# Interface mutations in a minibinder against a Balneolaceae peroxiredoxin

Target peroxiredoxin (possibly a single domain of the protein): MSMNKGDRAPEFQLTDTNGDKVTLKEIQAQGQGDTILLFFPLAFSGVCTKEMCTVRDNMKLYNAFKATITAISVDSFFTLKEFKKANNINFTLLSDFNREASKTYGVLYEDYFGMKGVSKRSAFIISPEGKIKYAEVLEDSGQQPDFKAIQNILSGK

Starting minibinder, 65 residues: NMIRDAIENIRIYKRQLRNQIRLLRELIRSGDPGNRAEIEMRIDIIRALAIQLRIVERWLREELQ

The two are predicted to dock like this:
Amino acid sequence: MSMNKGDRAPEFQLTDTNGDKVTLKEIQAQGQGDTILLFFPLAFSGVCTKEMCTVRDNMKLYNAFKATITAISVDSFFTLKEFKKANNINFTLLSDFNREASKTYGVLYEDYFGMKGVSKRSAFIISPEGKIKYAEVLEDSGQQPDFKAIQNILSGK
Amino acid sequence: NMIRDAIENIRIYKRQLRNQIRLLRELIRSGDPGNRAEIEMRIDIIRALAIQLRIVERWLREELQ
């Protein structure tokens, strides 16, 4: 079962695109507001590329909310490094290569077009105190997160 | 170990690509216009997997120099 609003956000230690291990606590310490976690299925796919570029293009808004954005997939950090470079992604990408965070957040597909251990597209907003304020898990990998709902919560509306 | 993981990933990507290409050919051969959306999705997945395979193969080649 995936995480819900009100739950304490599970901790993790994942690999960033420089190959360094990073915890959720360290990510939250980078900013002064909410942390947004975006899980996505497959780097370089069209829907994932669109999602990441949409976030990239709106970074001024997220910075105004003092929000920290981190996207997570099960792809290797080598893949994510190239994906970040190819699309000029201006926020943190983390490799969940061993499926640890995807499992604890409850976002793994049982079967994704014949592939196992792929993360569902999802969005979580985590308060500085570690509480989940928003949880969206998409079963249809062709859909985008509800960015309007996300932005409304970040703004306090 | 990262080298061992890369070798395993390459094997997985190659197997997945073979399976996806076979399934794509079967969908196209059926000629059913109702399969358009699935055909497009599988082409996209194949493209993404091929890119990822090339990235890991390049990394492994450079690491083994």

The site on the target was rich in aromatic side chains. Binder helix 2 lay across target L42, F44, S45 and G46, reaching Y112 and F113 at one end and F78, T79 and E82 at the other. Binder helix 1 met target F77, F78, F97, F113 and M115.

All structures and effects described here are computed predictions, with no experimental test behind them. Each round was built on and compared with the reference, meaning the best design up to that point.

## Round 1: A48->V

A48->V was predicted to be very harmful. In helix 2, A48 had nestled against target L42, F44 and S45. Valine lost F44, while binder D44 separated from target S45 and G46, and binder I45 from target L42. The branched side chain was probably too bulky to let the helix sit close.

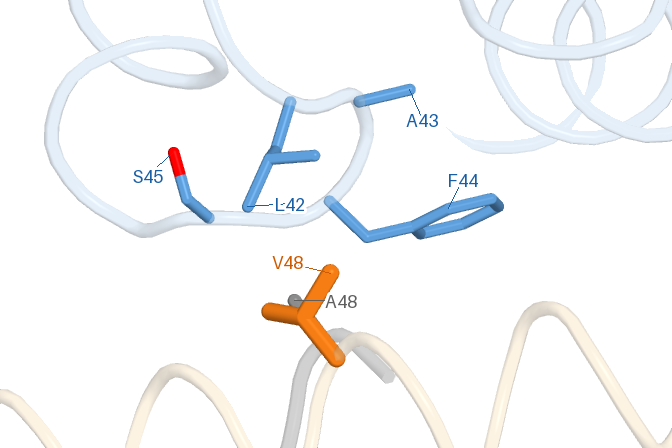
A48->V beside target L42, A43, F44 and S45, with the old side chain in gray, the new one in orange and target residues in blue. Here and below, any dashes link polar atoms that lie close in one sampled model; the text follows the consensus of the predictions, so the two can differ.

## Round 2: R42->S/A48->G

R42->S/A48->G gave a much poorer predicted binder. R42 had rested on target F113, and A48 on L42, F44 and S45, but the mutant could not be placed reliably on the target. Both mutations removed packing surface, and glycine may also have loosened helix 2; their effects could not be separated.

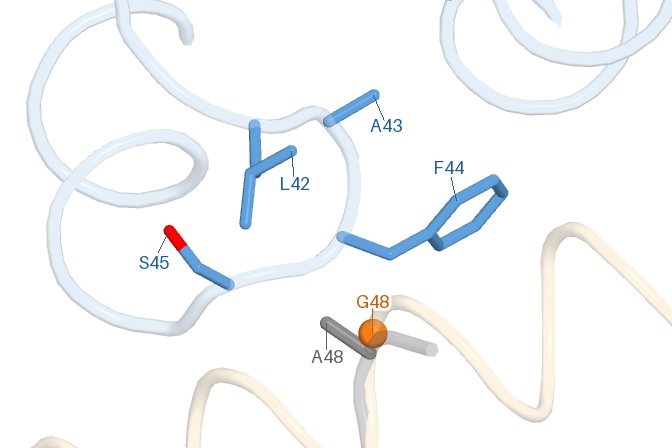
A48->G with target L42, A43, F44 and S45.

## Round 3: I51->T

I51->T was predicted to be harmless, but offered no gain and was not kept. Threonine touched target F44 from helix 2 as isoleucine had, although binder Q16 lost target M115. A smaller, more polar branched side chain apparently sufficed here.

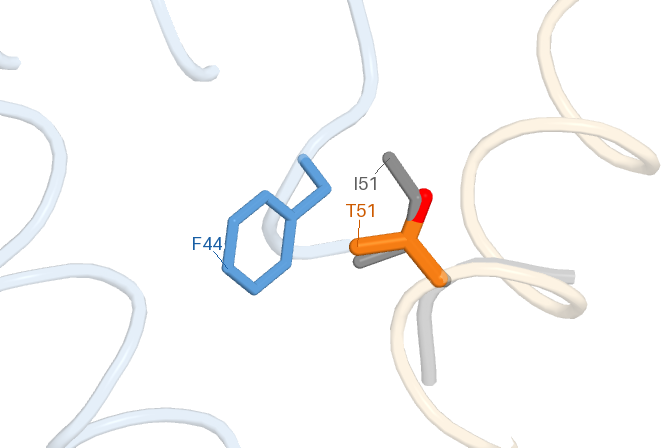
I51->T next to target F44.

## Round 4: M41->Q/Q52->S

The predicted effect of M41->Q/Q52->S was positive, and this helix 2 double mutant became the reference. Q41 lay against target F113 just as methionine had. Q52 had hydrogen-bonded to target D75 and the A43 backbone while touching T79; serine stayed against T79 and hydrogen-bonded to it instead. A short hydroxyl side chain may fit better beside that threonine, but neither mutation was tried alone.

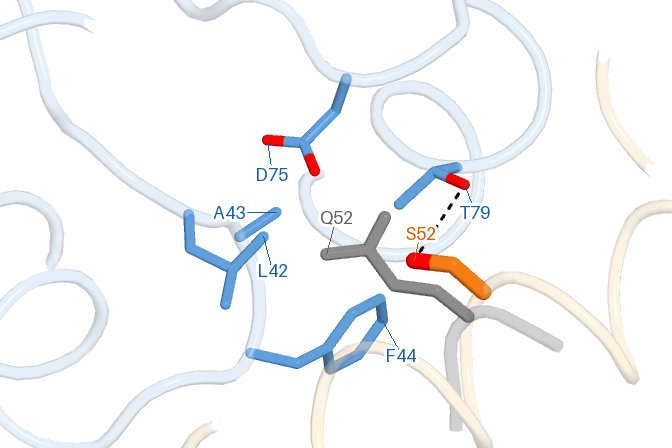
Q52->S among target L42, A43, F44, D75 and T79.

## Round 5: L23->M

L23->M was computed to be neutral, leaving the reference unchanged. Both side chains only grazed target F113 and G114 from helix 1, so exchanging one hydrophobic residue for another at this rim position probably altered little.

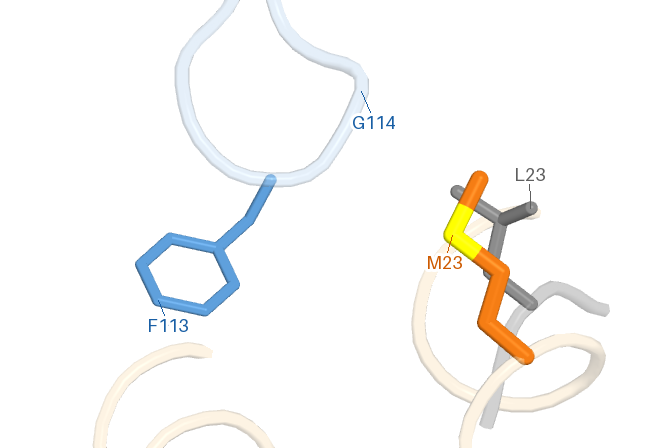
L23->M near target F113 and G114.

## Round 6: I12->V

I12->V was predicted to be advantageous and was carried forward. In the reference, I12 on helix 1 leaned on target F97, whereas the shorter valine made no lasting target contact. Losing a contact does not explain the gain, though reduced bulk might have helped the helix settle.

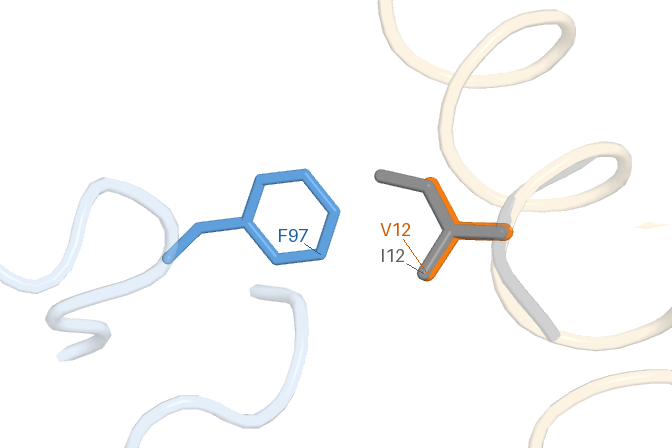
I12->V with target F97.

## Round 7: S52->L

S52->L was computed to be strongly unfavorable. Leucine exchanged the serine's hydrogen bond and packing with target T79 for hydrophobic contact with L42 and F44. Binder Y13 also lost its hydrogen bond to T79, and binder A6 and I45 parted from target F78 and L42, respectively. Since the sizeable but polar glutamine had fitted here, leucine's branched shape and inability to hydrogen-bond were likelier causes than size alone.

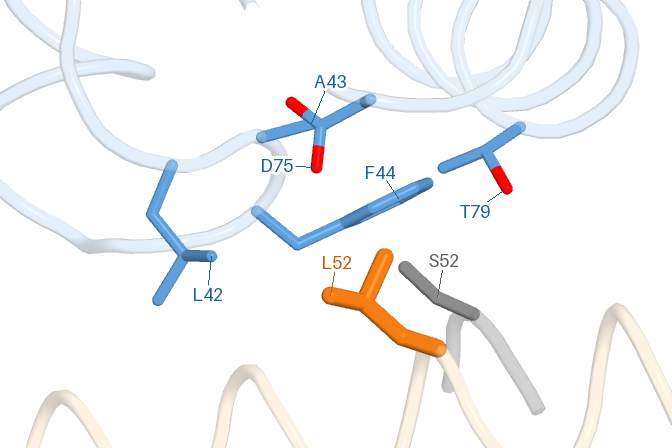
S52->L among target L42, A43, F44, D75 and T79.

## Round 8: I45->A

With I45->A, the design was a poorer predicted binder. I45 had reached from helix 2 into target L42, Y112 and F113, while alanine merely brushed L42. Binder Q41 lost its packing on F113, R42 its hydrogen bond to that residue's backbone, and Q16 its contact with target M115. New contacts from binder M2, E8 and Y13 did not compensate, suggesting that this hydrophobic patch needs a substantial side chain.

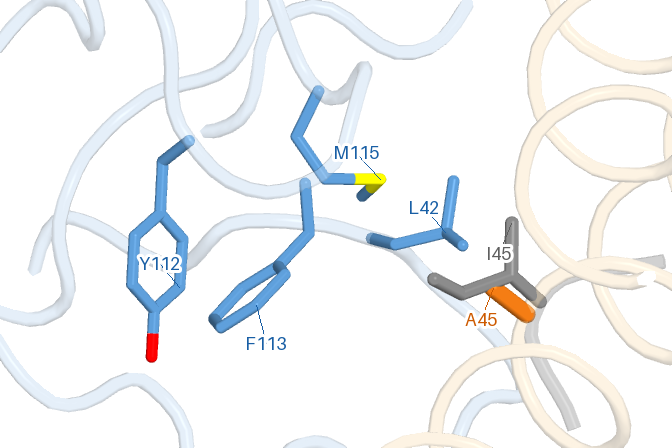
I45->A with target L42, Y112, F113 and M115.

## Round 9: Y13->H

Y13->H was computed to be favorable and entered the reference. From helix 1, tyrosine had hydrogen-bonded to target T79 and to the side chain and backbone of S76. Histidine had no persistent target partner, but binder M2 gained contact with target F78, and binder D5 with target F97. The long tyrosine may have made its bonds at the expense of packing near the start of the helix.

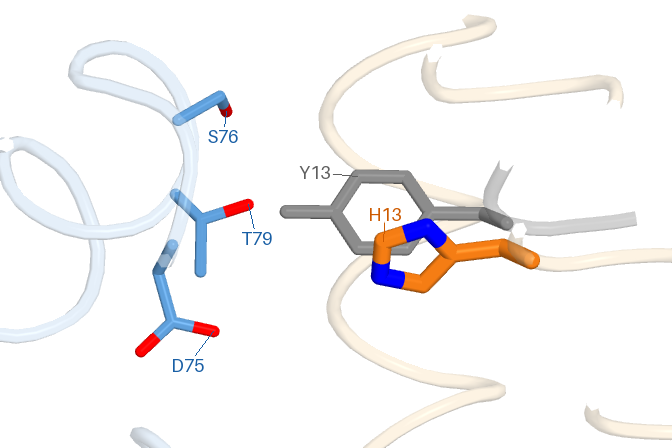
Y13->H with target D75, S76 and T79.

## Round 10: H13->Y/E38->Y

H13->Y/E38->Y was predicted to be severely damaging. The restored Y13 again bonded to target T79 and the S76 backbone, and the contacts that binder M2 and D5 had gained in round 9 disappeared. Position 38 in helix 2 held no stable target contact as either residue. Undoing round 9 probably contributed, but the contacts did not reveal what part Y38 played.

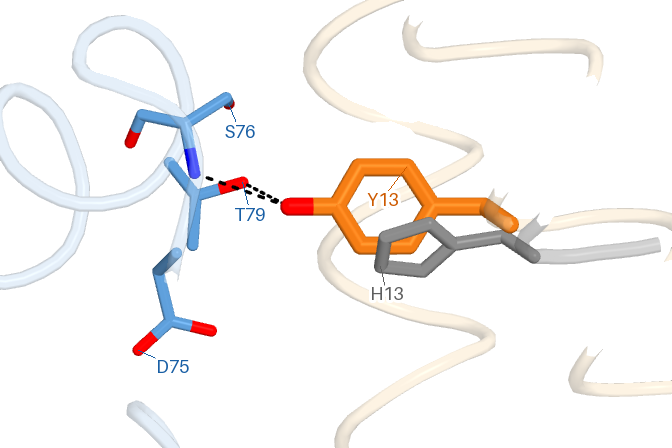
H13->Y with target D75, S76 and T79.

## Round 11: A6->P

A6->P had a negative predicted effect. Alanine had sat against target F78; proline made no consistent contact, and neighboring binder D5 lost target F97. Proline lacks the backbone amide hydrogen used in helical bonding, so it may have distorted the early turns of helix 1.

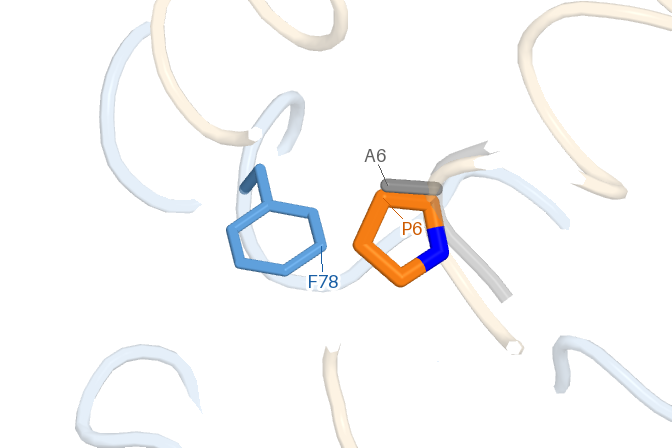
A6->P with target F78.

## Round 12: E38->Y

E38->Y alone made a far poorer predicted binder. Unlike glutamate, which had no regular target partner, tyrosine reached target F113. Binder L49 gained target L42 and M115, and binder I55 gained T79. On helix 1, however, M2 left target F77 and F78, and D5 left F97. The binder may have tilted, or the glutamate's charge may have mattered, which would also fit round 10, where Y38 did not engage the target.

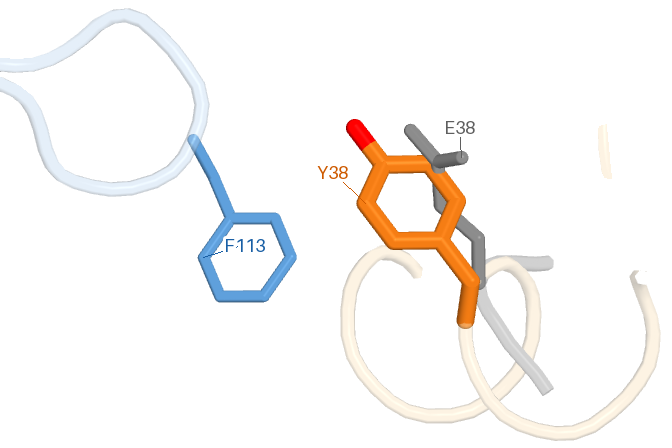
E38->Y with target F113.

## Round 13: D44->H/R58->K

The predicted effect of D44->H/R58->K, both in helix 2, was strongly negative. D44 had touched target S45 and hydrogen-bonded to the G46 backbone, whereas R58 had only skimmed target E82. Neither replacement maintained a contact, and binder A48 lost S45. A carboxylate suits an exposed backbone amide, making the loss of D44 the likelier cause, although it was not isolated.

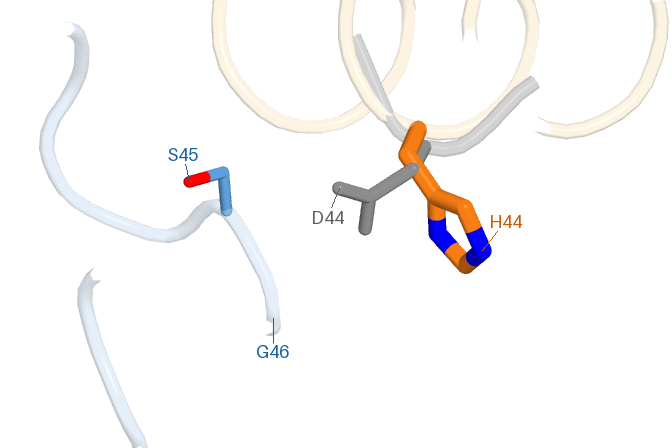
D44->H with target S45 and G46.

## Round 14: D5->Q/H13->Y

D5->Q/H13->Y was predicted to be harmful. Position 5 in helix 1 switched from target F97 to F77. Where histidine had been unengaged, tyrosine lay against target S76 and hydrogen-bonded to S76 and T79. The decline agreed with the preference for histidine in round 9, leaving the effect of Q5 itself unresolved.

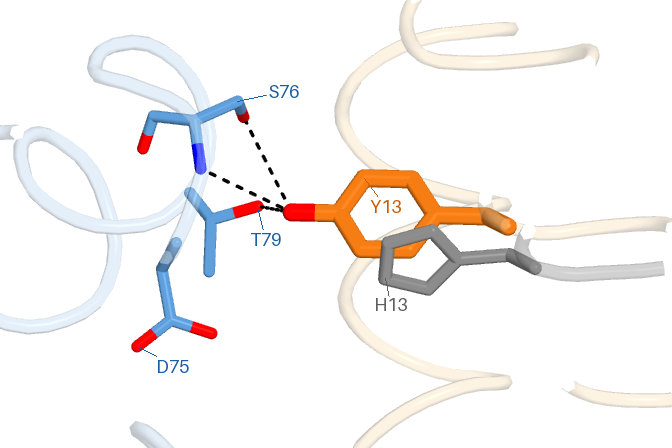
H13->Y beside target D75, S76 and T79.

## Round 15: M2->Q

M2->Q was computed to be highly unfavorable. Methionine had covered target F77 and F78, but the similarly sized, polar glutamine found no steady hold. Further along helix 1, A6 lost target F78, and D5 and N9 lost target F97. Binder L49 and I55 picked up target M115 and T79, respectively, without offsetting this. A flexible hydrophobic side chain probably helped hold this end of the helix over the aromatic rings.

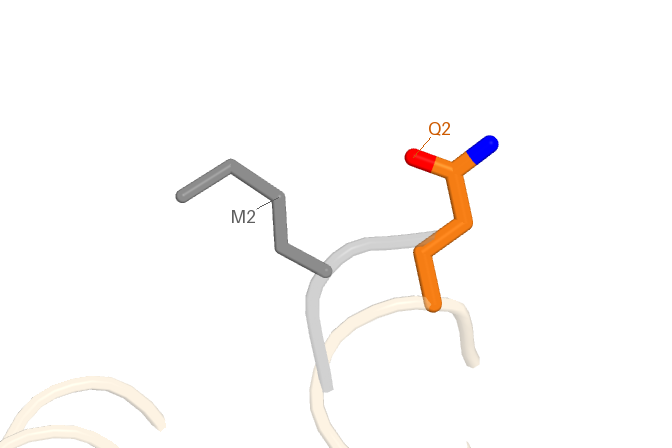
M2->Q, with the old binder superimposed on the new pose and no target residue near enough to be drawn.

## Round 16: A6->Y

A6->Y was predicted to be tolerated, with no clear change, and was not adopted. Alanine's contact with target F78 gave way to tyrosine packing against S76 and F97. Binder M2 lost target F77 and F78, while binder I55 gained T79. The new aromatic packing may have balanced the loss at M2.

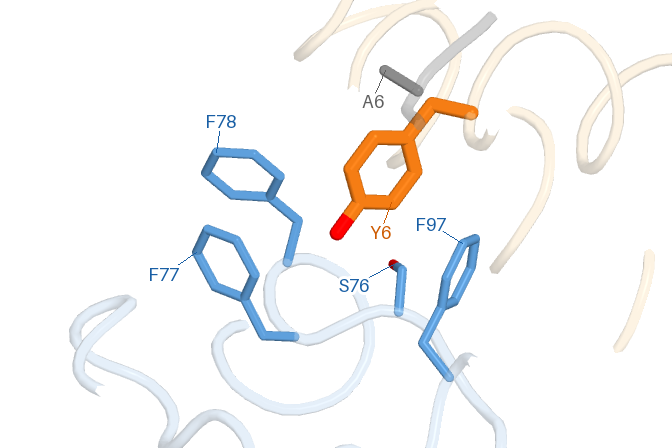
A6->Y with target S76, F77, F78 and F97.

## Final design: I12->V/Y13->H/M41->Q/Q52->S

The best design was the reference established in round 9, which also carried the mutations of rounds 4 and 6. It was a far better predicted binder than the starting design, and its interface was modelled with confidence.

Final sequence: NMIRDAIENIRVHKRQLRNQIRLLRELIRSGDPGNRAEIEQRIDIIRALAISLRIVERWLREELQ

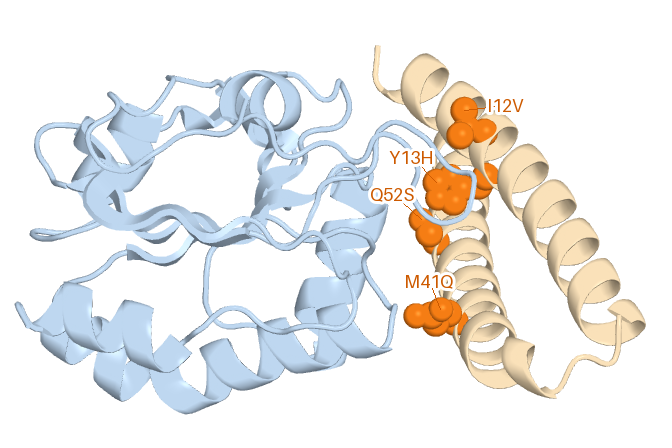
The final complex, with the target in pale blue, the binder in pale orange and side chains that differ from the start as orange spheres.

## What the predictions favored against this target

On binder helix 2, the predictions favored a close fit: alanine at 48 against target L42, F44 and S45, and a large hydrophobic residue at 45 against target L42, Y112 and F113. They also favored a small hydrogen-bonding residue at 52 beside target T79 and aspartate at 44 for the target G46 backbone, although the evidence came partly from paired mutations at 52 and wholly so at 44. Binder Q41 and R42 covered target F113, and binder I55, V56 and W59, which were never varied, covered target F78.

On helix 1, the predictions favored methionine at 2 against target F77 and F78, with D5 and N9 beside target F97. Valine was preferred to isoleucine at 12 and histidine to tyrosine at 13, even though both gave up direct contacts. Binder positions 6, 23 and 51 accepted tyrosine, methionine and threonine, respectively.

The predictions argued against valine at 48, leucine at 52, alanine at 45, glutamine at 2, proline at 6 and tyrosine at 13 or 38. A new hydrogen bond or aromatic contact did not ensure better predicted binding, and was best judged by what happened to the packing along both helices.